Researcher: The target is antibiotic biosynthesis monooxygenase from Actinomycetes: MLLVCRFATTPDLLARARTALELLTTADGCLGGELGRSVDEPDRWVLTVRFASVDAYRRALSPFPVREHVVPLLSEALADEPATFETLLRAKAGSVEQHESLRA

The starting design is a 64-residue minibinder: MVDYDYEIELTVARDGRRHVFVFYAFRSDLPSLQALVERFRANGNRAESIIIIDLAEARRLRRQ

Modelled complex:
Amino acid sequence: MLLVCRFATTPDLLARARTALELLTTADGCLGGELGRSVDEPDRWVLTVRFASVDAYRRALSPFPVREHVVPLLSEALADEPATFETLLRAKAGSVEQHESLRA
Amino acid sequence: MVDYDYEIELTVARDGRRHVFVFYAFRSDLPSLQALVERFRANGNRAESIIIIDLAEARRLRRQ
Repeated sequence: MLLVCRFATTPDLLARARTALELLTTADGCLGGELGRSVDEPDRWVLTVRFASVDAYRRALSPFPVREHVVPLLSEALADEPATFETLLRAKAGSVEQHESLRA
Repeated sequence: MVDYDYEIELTVARDGRRHVFVFYAFRSDLPSLQALVERFRANGNRAESIIIIDLAEARRLRRQ
């Protein structure tokens, strides 16, 4: 499962994203995450976080510190596009894993 | 393995945008969820809806 949130620049975005990544990547079933800045549009940012499953994502949002610090940040994402995705393919070092869609 | 009491669906409106979050909670977490909603309201934002599903009750109904 992929969380992909896009943001416009704000003065505290980097600090808030650091806290969010620290909290989310501590959760069981979190596979890692990154904050990036667009190379072509410097006023645009992306937060990506990977989870083993949708349930792992929902559990990662459940601790009180996460709800206090992460949910408000995610609610500020640009909302005209989806933010949560099934992982159907995952690759590392030339090895590709395929996952079945939950949408049979 | 953590067994939560509730599944929470929270819809938050901010600046004409809506976000839906789904997460889990213990019964003891309900005051903190209410405080989060009140904080959004105090800042001029709205929790548009909160849906709370009792997971123990859902498990009982599924066994029937």

How does it sit?

Modeller: Its second strand carries much of the interface. Binder Y24 lies against target R58 and R59, F23 against L61 and R67, and F21 against V71, L74 and S75. From the binder's first helix, D29 and R39 form salt bridges to target R67 and E68. These structures and every effect on binding are computed judgements, not measurements. Each step edits the parent sequence, meaning the best design so far.

Researcher: Tell me if F21->K + F23->V + D29->N compromises binding.

Modeller: Yes, predicted binding is compromised. The binder gives up the rings that cover target V71, L74 and L61, along with the charge that pairs with R67. Lysine probably suits that nonpolar patch poorly, but no reliable pose emerges to show it. The parent sequence stays.

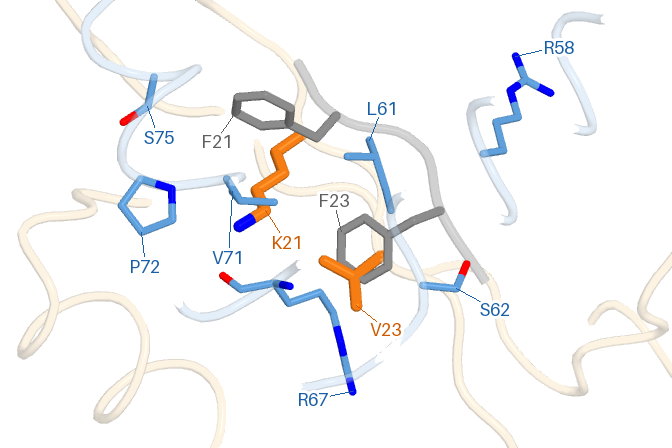
F21->K and F23->V are laid onto the earlier pose near target L61, R67 and V71, with old side chains gray, new ones orange and target residues blue. Each close-up shows one of several predicted models, with close polar atoms joined by dashes; the text goes by what most predictions agree on, which may be fewer bonds.

Researcher: After V12->S + H19->V + F23->I, does the binder attach better?

Modeller: No, it is predicted to attach less well, with an uncertain placement, so the edits are dropped. Valine cannot reproduce the hydrogen bonds from binder H19 to the backbone of target S75 and A77. Isoleucine may also cover target L61 less fully than phenylalanine.

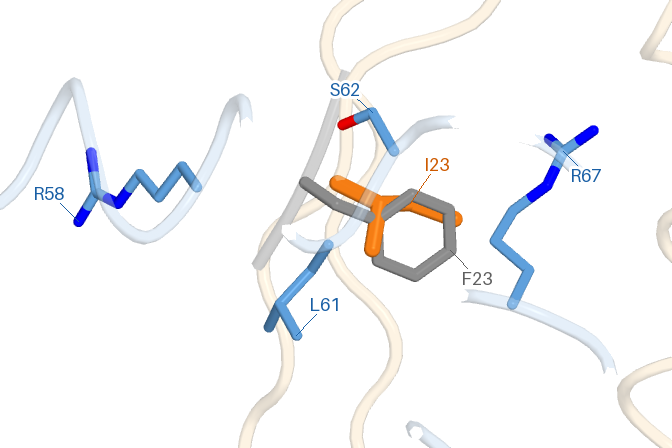
F23->I is shown with target R58, L61, S62 and R67.

Researcher: True or false: relative to the parent sequence, V2->P + H19->K + I53->G would favor binding.

Modeller: False; predicted binding is about unchanged, and the edits are not kept. Proline, lacking a backbone NH, loses the hydrogen bond to target R59. Lysine takes over histidine's bonds to the target backbone and reaches L74 too. Binder position 53 makes no lasting contact either way.

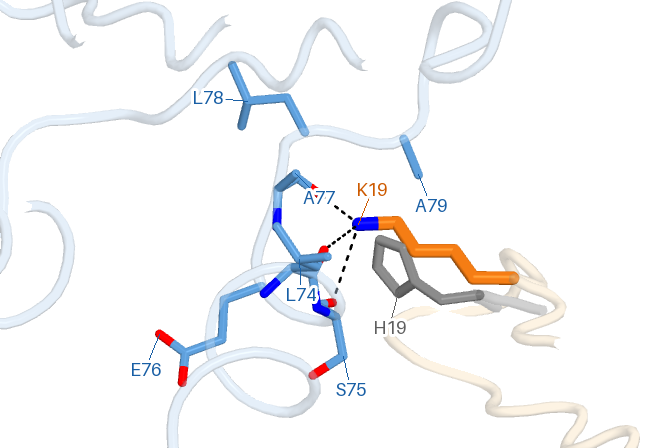
H19->K is shown with target L74, S75, A77 and A79.

Researcher: Characterise the effect of R17->W + V22->A + D29->W on binding.

Modeller: Unfavourable: modelled binding suffers, and the parent sequence stands. Bulky tryptophans replace the arginine beside target A79 and the aspartate paired with R67, while alanine offers less surface to target R58. Without a dependable pose, any of these could be responsible.

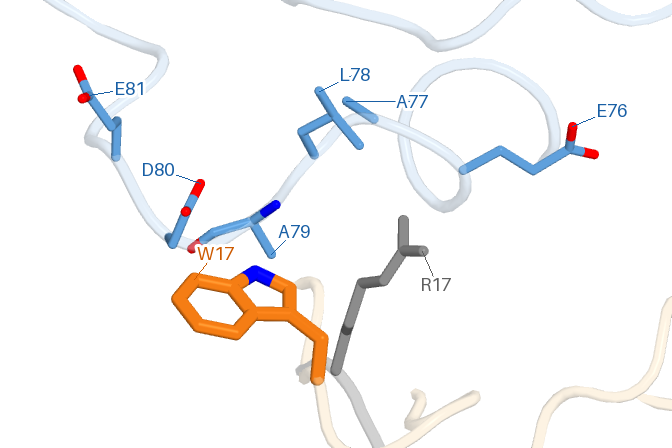
R17->W is laid onto the earlier pose near target L78, A79 and D80.

Researcher: How does Y4->H + L36->Y + R39->N fare against the parent sequence?

Modeller: About equally in the prediction, so it is set aside. Histidine only grazes target S62, and the salt bridges to target E68 and R67 disappear. In possible compensation, binder Y36 hydrogen-bonds to the backbone of target R67, and binder E7 pairs with target R58.

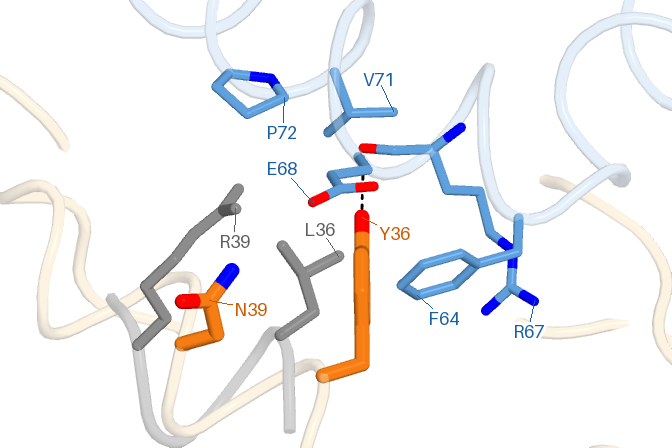
L36->Y and R39->N are shown with target F64, R67 and E68.

Researcher: Quick check on R17->Q + H19->I + N45->L: gain, loss, or wash?

Modeller: A predicted gain, and this becomes the parent sequence. Glutamine still rests on target A79. Isoleucine gives up histidine's hydrogen bonds but stays against target S75 and A79, and leucine begins to brush S75. Binder R14 also gains a bond to the S75 backbone, and binder R39 reaches target P72. No single edit can take the credit.

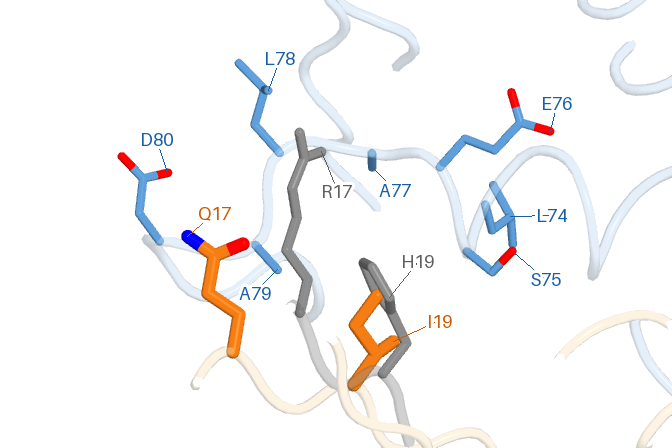
H19->I and R17->Q are shown with target S75, A77 and A79.

Researcher: Tell me if Y4->F + Q17->M + Y24->F compromises binding.

Modeller: Yes, severely in the prediction, so it is discarded. Both tyrosines lose their hydroxyls, one on the ring beside target S62 and one bonded to target D55, while methionine replaces the amide near A79. Lost polar contacts might matter, but the pose is too uncertain to say.

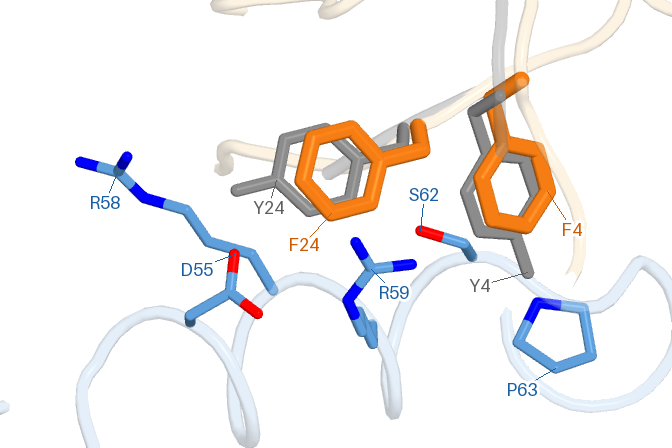
Y24->F and Y4->F are shown with target D55, R59 and S62.

Researcher: Does the binder attach better after S32->N + L36->V + R39->M?

Modeller: No, it is expected to attach less well, and the parent sequence stays. Methionine cannot keep arginine's salt bridge to target E68. The other edits alter the serine bonded to target R67 and shorten a leucine that only skims the surface. No clear pose separates these effects.

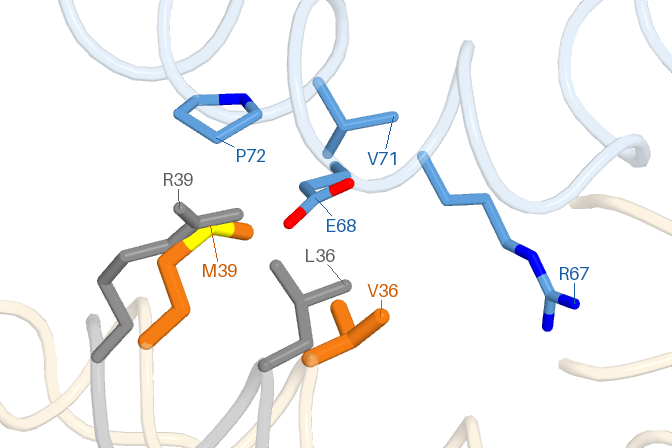
R39->M and L36->V are shown with target R67, E68 and P72.

Researcher: True or false: R14->L + I19->Y + Y24->N would favor binding.

Modeller: False; it is predicted to disfavor binding strongly, and is dropped. Leucine cannot make binder R14's hydrogen bonds to the target backbone, tyrosine needs more room beside target S75, and asparagine removes the ring lying on target R58 and R59. These are inferred costs, since the variant has no settled pose.

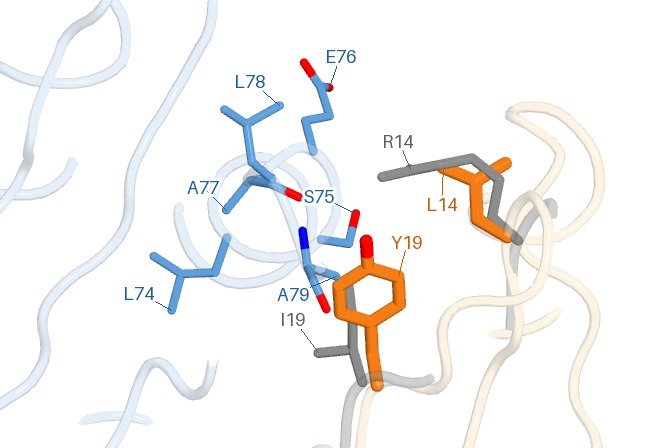
I19->Y and R14->L are laid onto the earlier pose near target S75, A77 and A79.

Researcher: Characterise the effect of Y24->R + S32->Q + L36->F.

Modeller: Very unfavourable: computed binding falls sharply, and nothing is kept. Arginine would put positive charge where tyrosine meets target R58 and R59, while both helix edits add bulk near target R67. Repulsion and crowding are plausible, though the placement is unresolved.

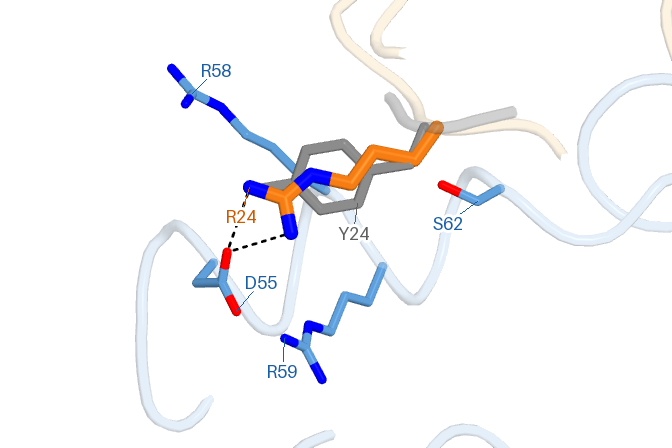
Y24->R is shown with target D55, R58 and R59.

Researcher: How does I19->N + F40->I + N43->R fare?

Modeller: Far better in the prediction, making it the parent sequence. Asparagine trades isoleucine's packing for hydrogen bonds to the backbone of target S75 and A77, a natural role for an amide. Binder R43, at a previously unengaged position, forms a salt bridge with target E76 despite lying against the like-charged R16. Binder I40 touches target V71 and S75 more lightly than phenylalanine does. The new polar contacts may drive the gain, but none is isolated.

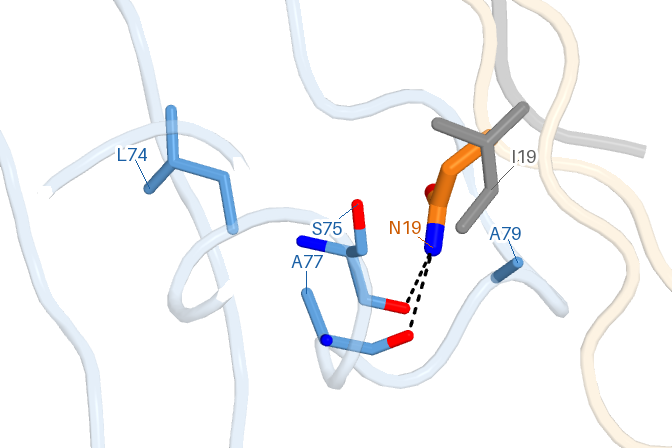
I19->N is shown with target L74, S75, A77 and A79.

Researcher: R18->I + N19->F + Y24->D: gain, loss, or wash?

Modeller: A large predicted loss, with no trustworthy pose, so the parent sequence holds. Phenylalanine cannot supply asparagine's bonds to the target backbone. Aspartate removes the ring from target R58 and R59 and may repel target D55. Binder R18 has little contact to lose.

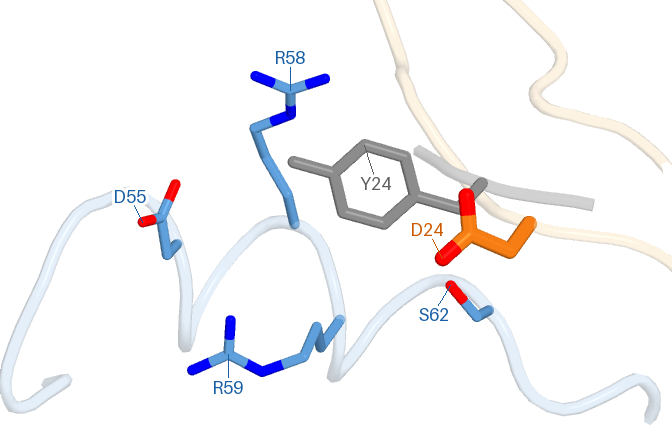
Y24->D is shown with target D55, R58 and R59.

Researcher: Tell me if L10->V + A25->P + S32->K compromises binding.

Modeller: Yes, modelled binding is badly compromised, and the edits are dropped. Binder L10 and A25 only graze the target, whereas S32 meets target F64 and bonds to R67. Proline could distort the binder's main contact strand, but there is no reliable structure to confirm that.

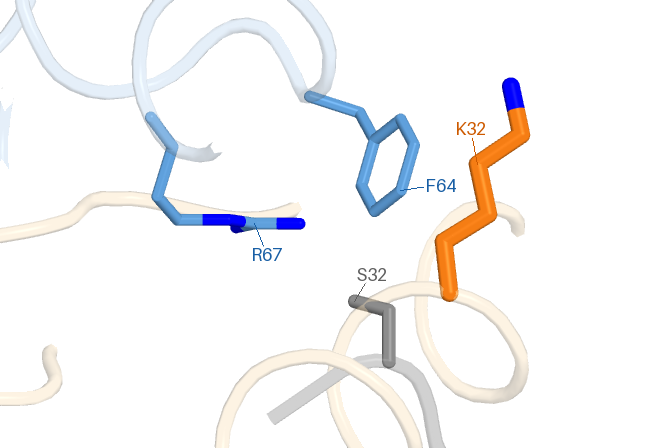
S32->K is laid onto the earlier pose near target F64 and R67.

Researcher: After R18->F + S32->K + A35->G, does the binder attach better?

Modeller: Yes, it is predicted to attach better, and becomes the parent sequence. Lysine stays against target F64 but loses serine's bond to R67. Phenylalanine, like arginine, only skims target A79, and glycine comes just within reach of E68. These contacts don't explain the gain. Still, lysine is tolerated here, which points to L10->V or A25->P in the previous step.

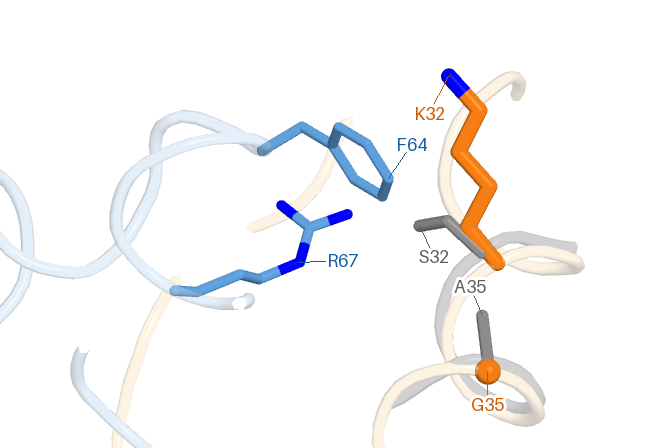
S32->K and A35->G are shown with target F64 and R67.

Researcher: True or false: M1->S + F21->A + R63->Q would favor binding.

Modeller: False; predicted binding is far weaker, so the parent sequence stays. Alanine loses the ring's hold on target V71, L74 and S75, serine loses methionine's contact with target R59, and the binder shifts. Its position 63 stays out of the interface. Uncovering the nonpolar patch is a likely cause, though not an isolated one.

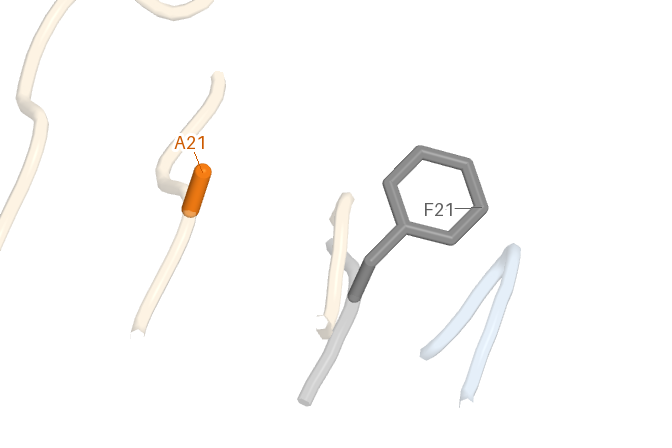
F21->A is shown with the old binder laid onto the new pose.

Researcher: Characterise the effect of E7->I + L10->M + L45->I.

Modeller: Strongly unfavourable in the prediction, and not carried forward. Binder position 7 loses a faint contact with target R58, methionine still grazes V71, and binder I45 keeps leucine's contacts with target S75 and E76. Binder N19 loses its bond to the S75 backbone, but these modest changes hardly explain so large a drop.

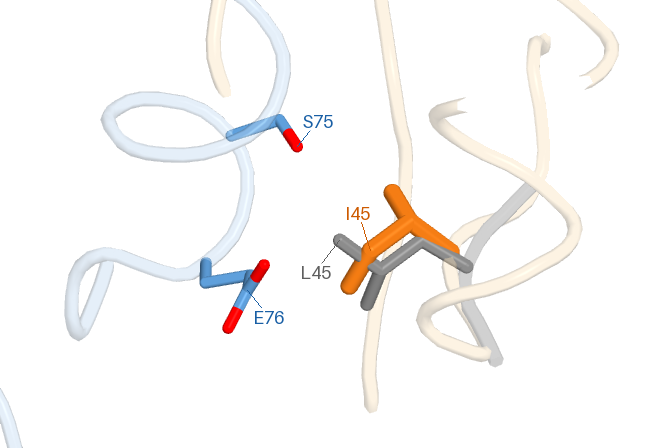
L45->I is shown with target S75 and E76.

Researcher: How does R14->H + Q17->M + Y24->F fare?

Modeller: About equally, as modelled, so the parent sequence remains. Histidine bonds to the backbone of target A77 instead of E76, and methionine keeps glutamine's packing without its bond to target D80. Phenylalanine loses the bond to target D55 but still lies on R58 and R59, suggesting the ring matters more than the hydroxyl. The earlier loss with Q17->M + Y24->F may therefore reflect the accompanying Y4->F or the different surrounding sequence.

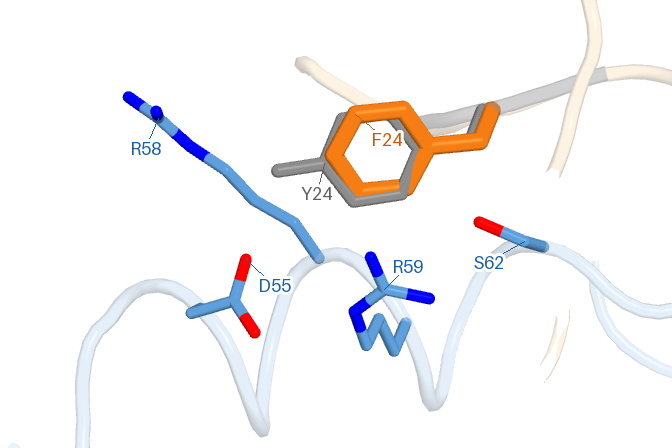
Y24->F is shown with target D55, R58, R59 and S62.

Researcher: Quick check on E7->H + F23->Y + I40->L: gain, loss, or wash?

Modeller: A large computed loss, so it is set aside. Histidine still skims target R58, leucine still meets P72, and tyrosine adds target S62 to phenylalanine's contacts. Binder L36 and L45, however, lose their packing against target V71 and E76 respectively. The added hydroxyl may sit poorly beside target L61, but the contacts give no clear cause.

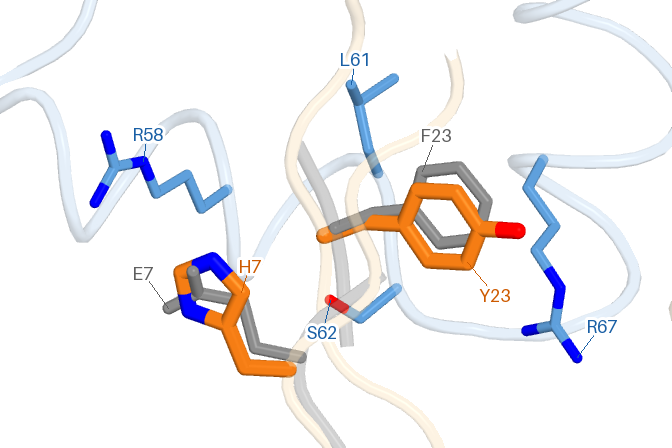
F23->Y and E7->H are shown with target R58, L61, S62 and R67.

Researcher: Tell me if Q17->N + F21->N + Y24->K compromises binding.

Modeller: Yes, greatly in the prediction, and the edits are not kept. The shorter binder N17 no longer reaches target D80. Binder N21 hydrogen-bonds to target S75 but loses L74. Lysine forms a salt bridge with target D55, yet leaves R58 and sits near the positive R59. The new polar bonds apparently cannot make up for the lost packing.

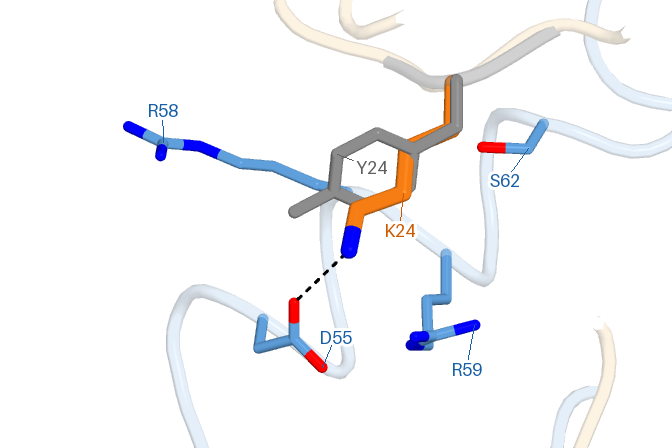
Y24->K is shown with target D55, R58 and R59.

Researcher: Which design comes out best overall?

Modeller: The one carrying R17->Q + R18->F + H19->N + S32->K + A35->G + F40->I + N43->R + N45->L relative to the start. It is predicted to bind far better than the starting design, with a confidently modelled interface. Its sequence is: MVDYDYEIELTVARDGQFNVFVFYAFRSDLPKLQGLVERIRARGLRAESIIIIDLAEARRLRRQ

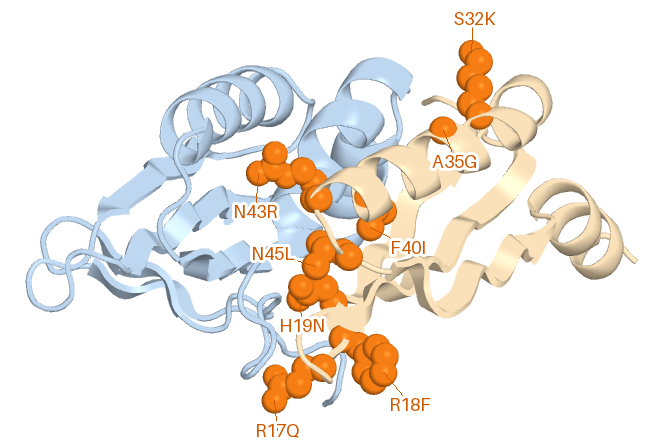
The whole final complex is shown with the target pale blue, the binder pale orange and side chains that differ from the start as orange spheres.

Researcher: What does this target want from a binder?

Modeller: The predictions favor an aromatic strand: binder F21 over target V71 and L74, F23 against L61 and R67, and a ring at position 24 along R58 and R59, with its backbone bonded to target S62.

Beside that core, they favor hydrogen-bonding side chains at binder positions 14, 17 and 19 to meet the target backbone between S75 and D80, though these positions tolerate some variety. On the helix, the best design pairs binder D29 with target R67, R39 with E68, and R43 with D12 and E76. Binder L36, I40 and L45 add nonpolar packing.

The predictions argue against small, aliphatic or charged replacements for the rings, against tyrosine at binder position 23, and against proline in that strand. Because the edits come in groups, each of these preferences remains an inference.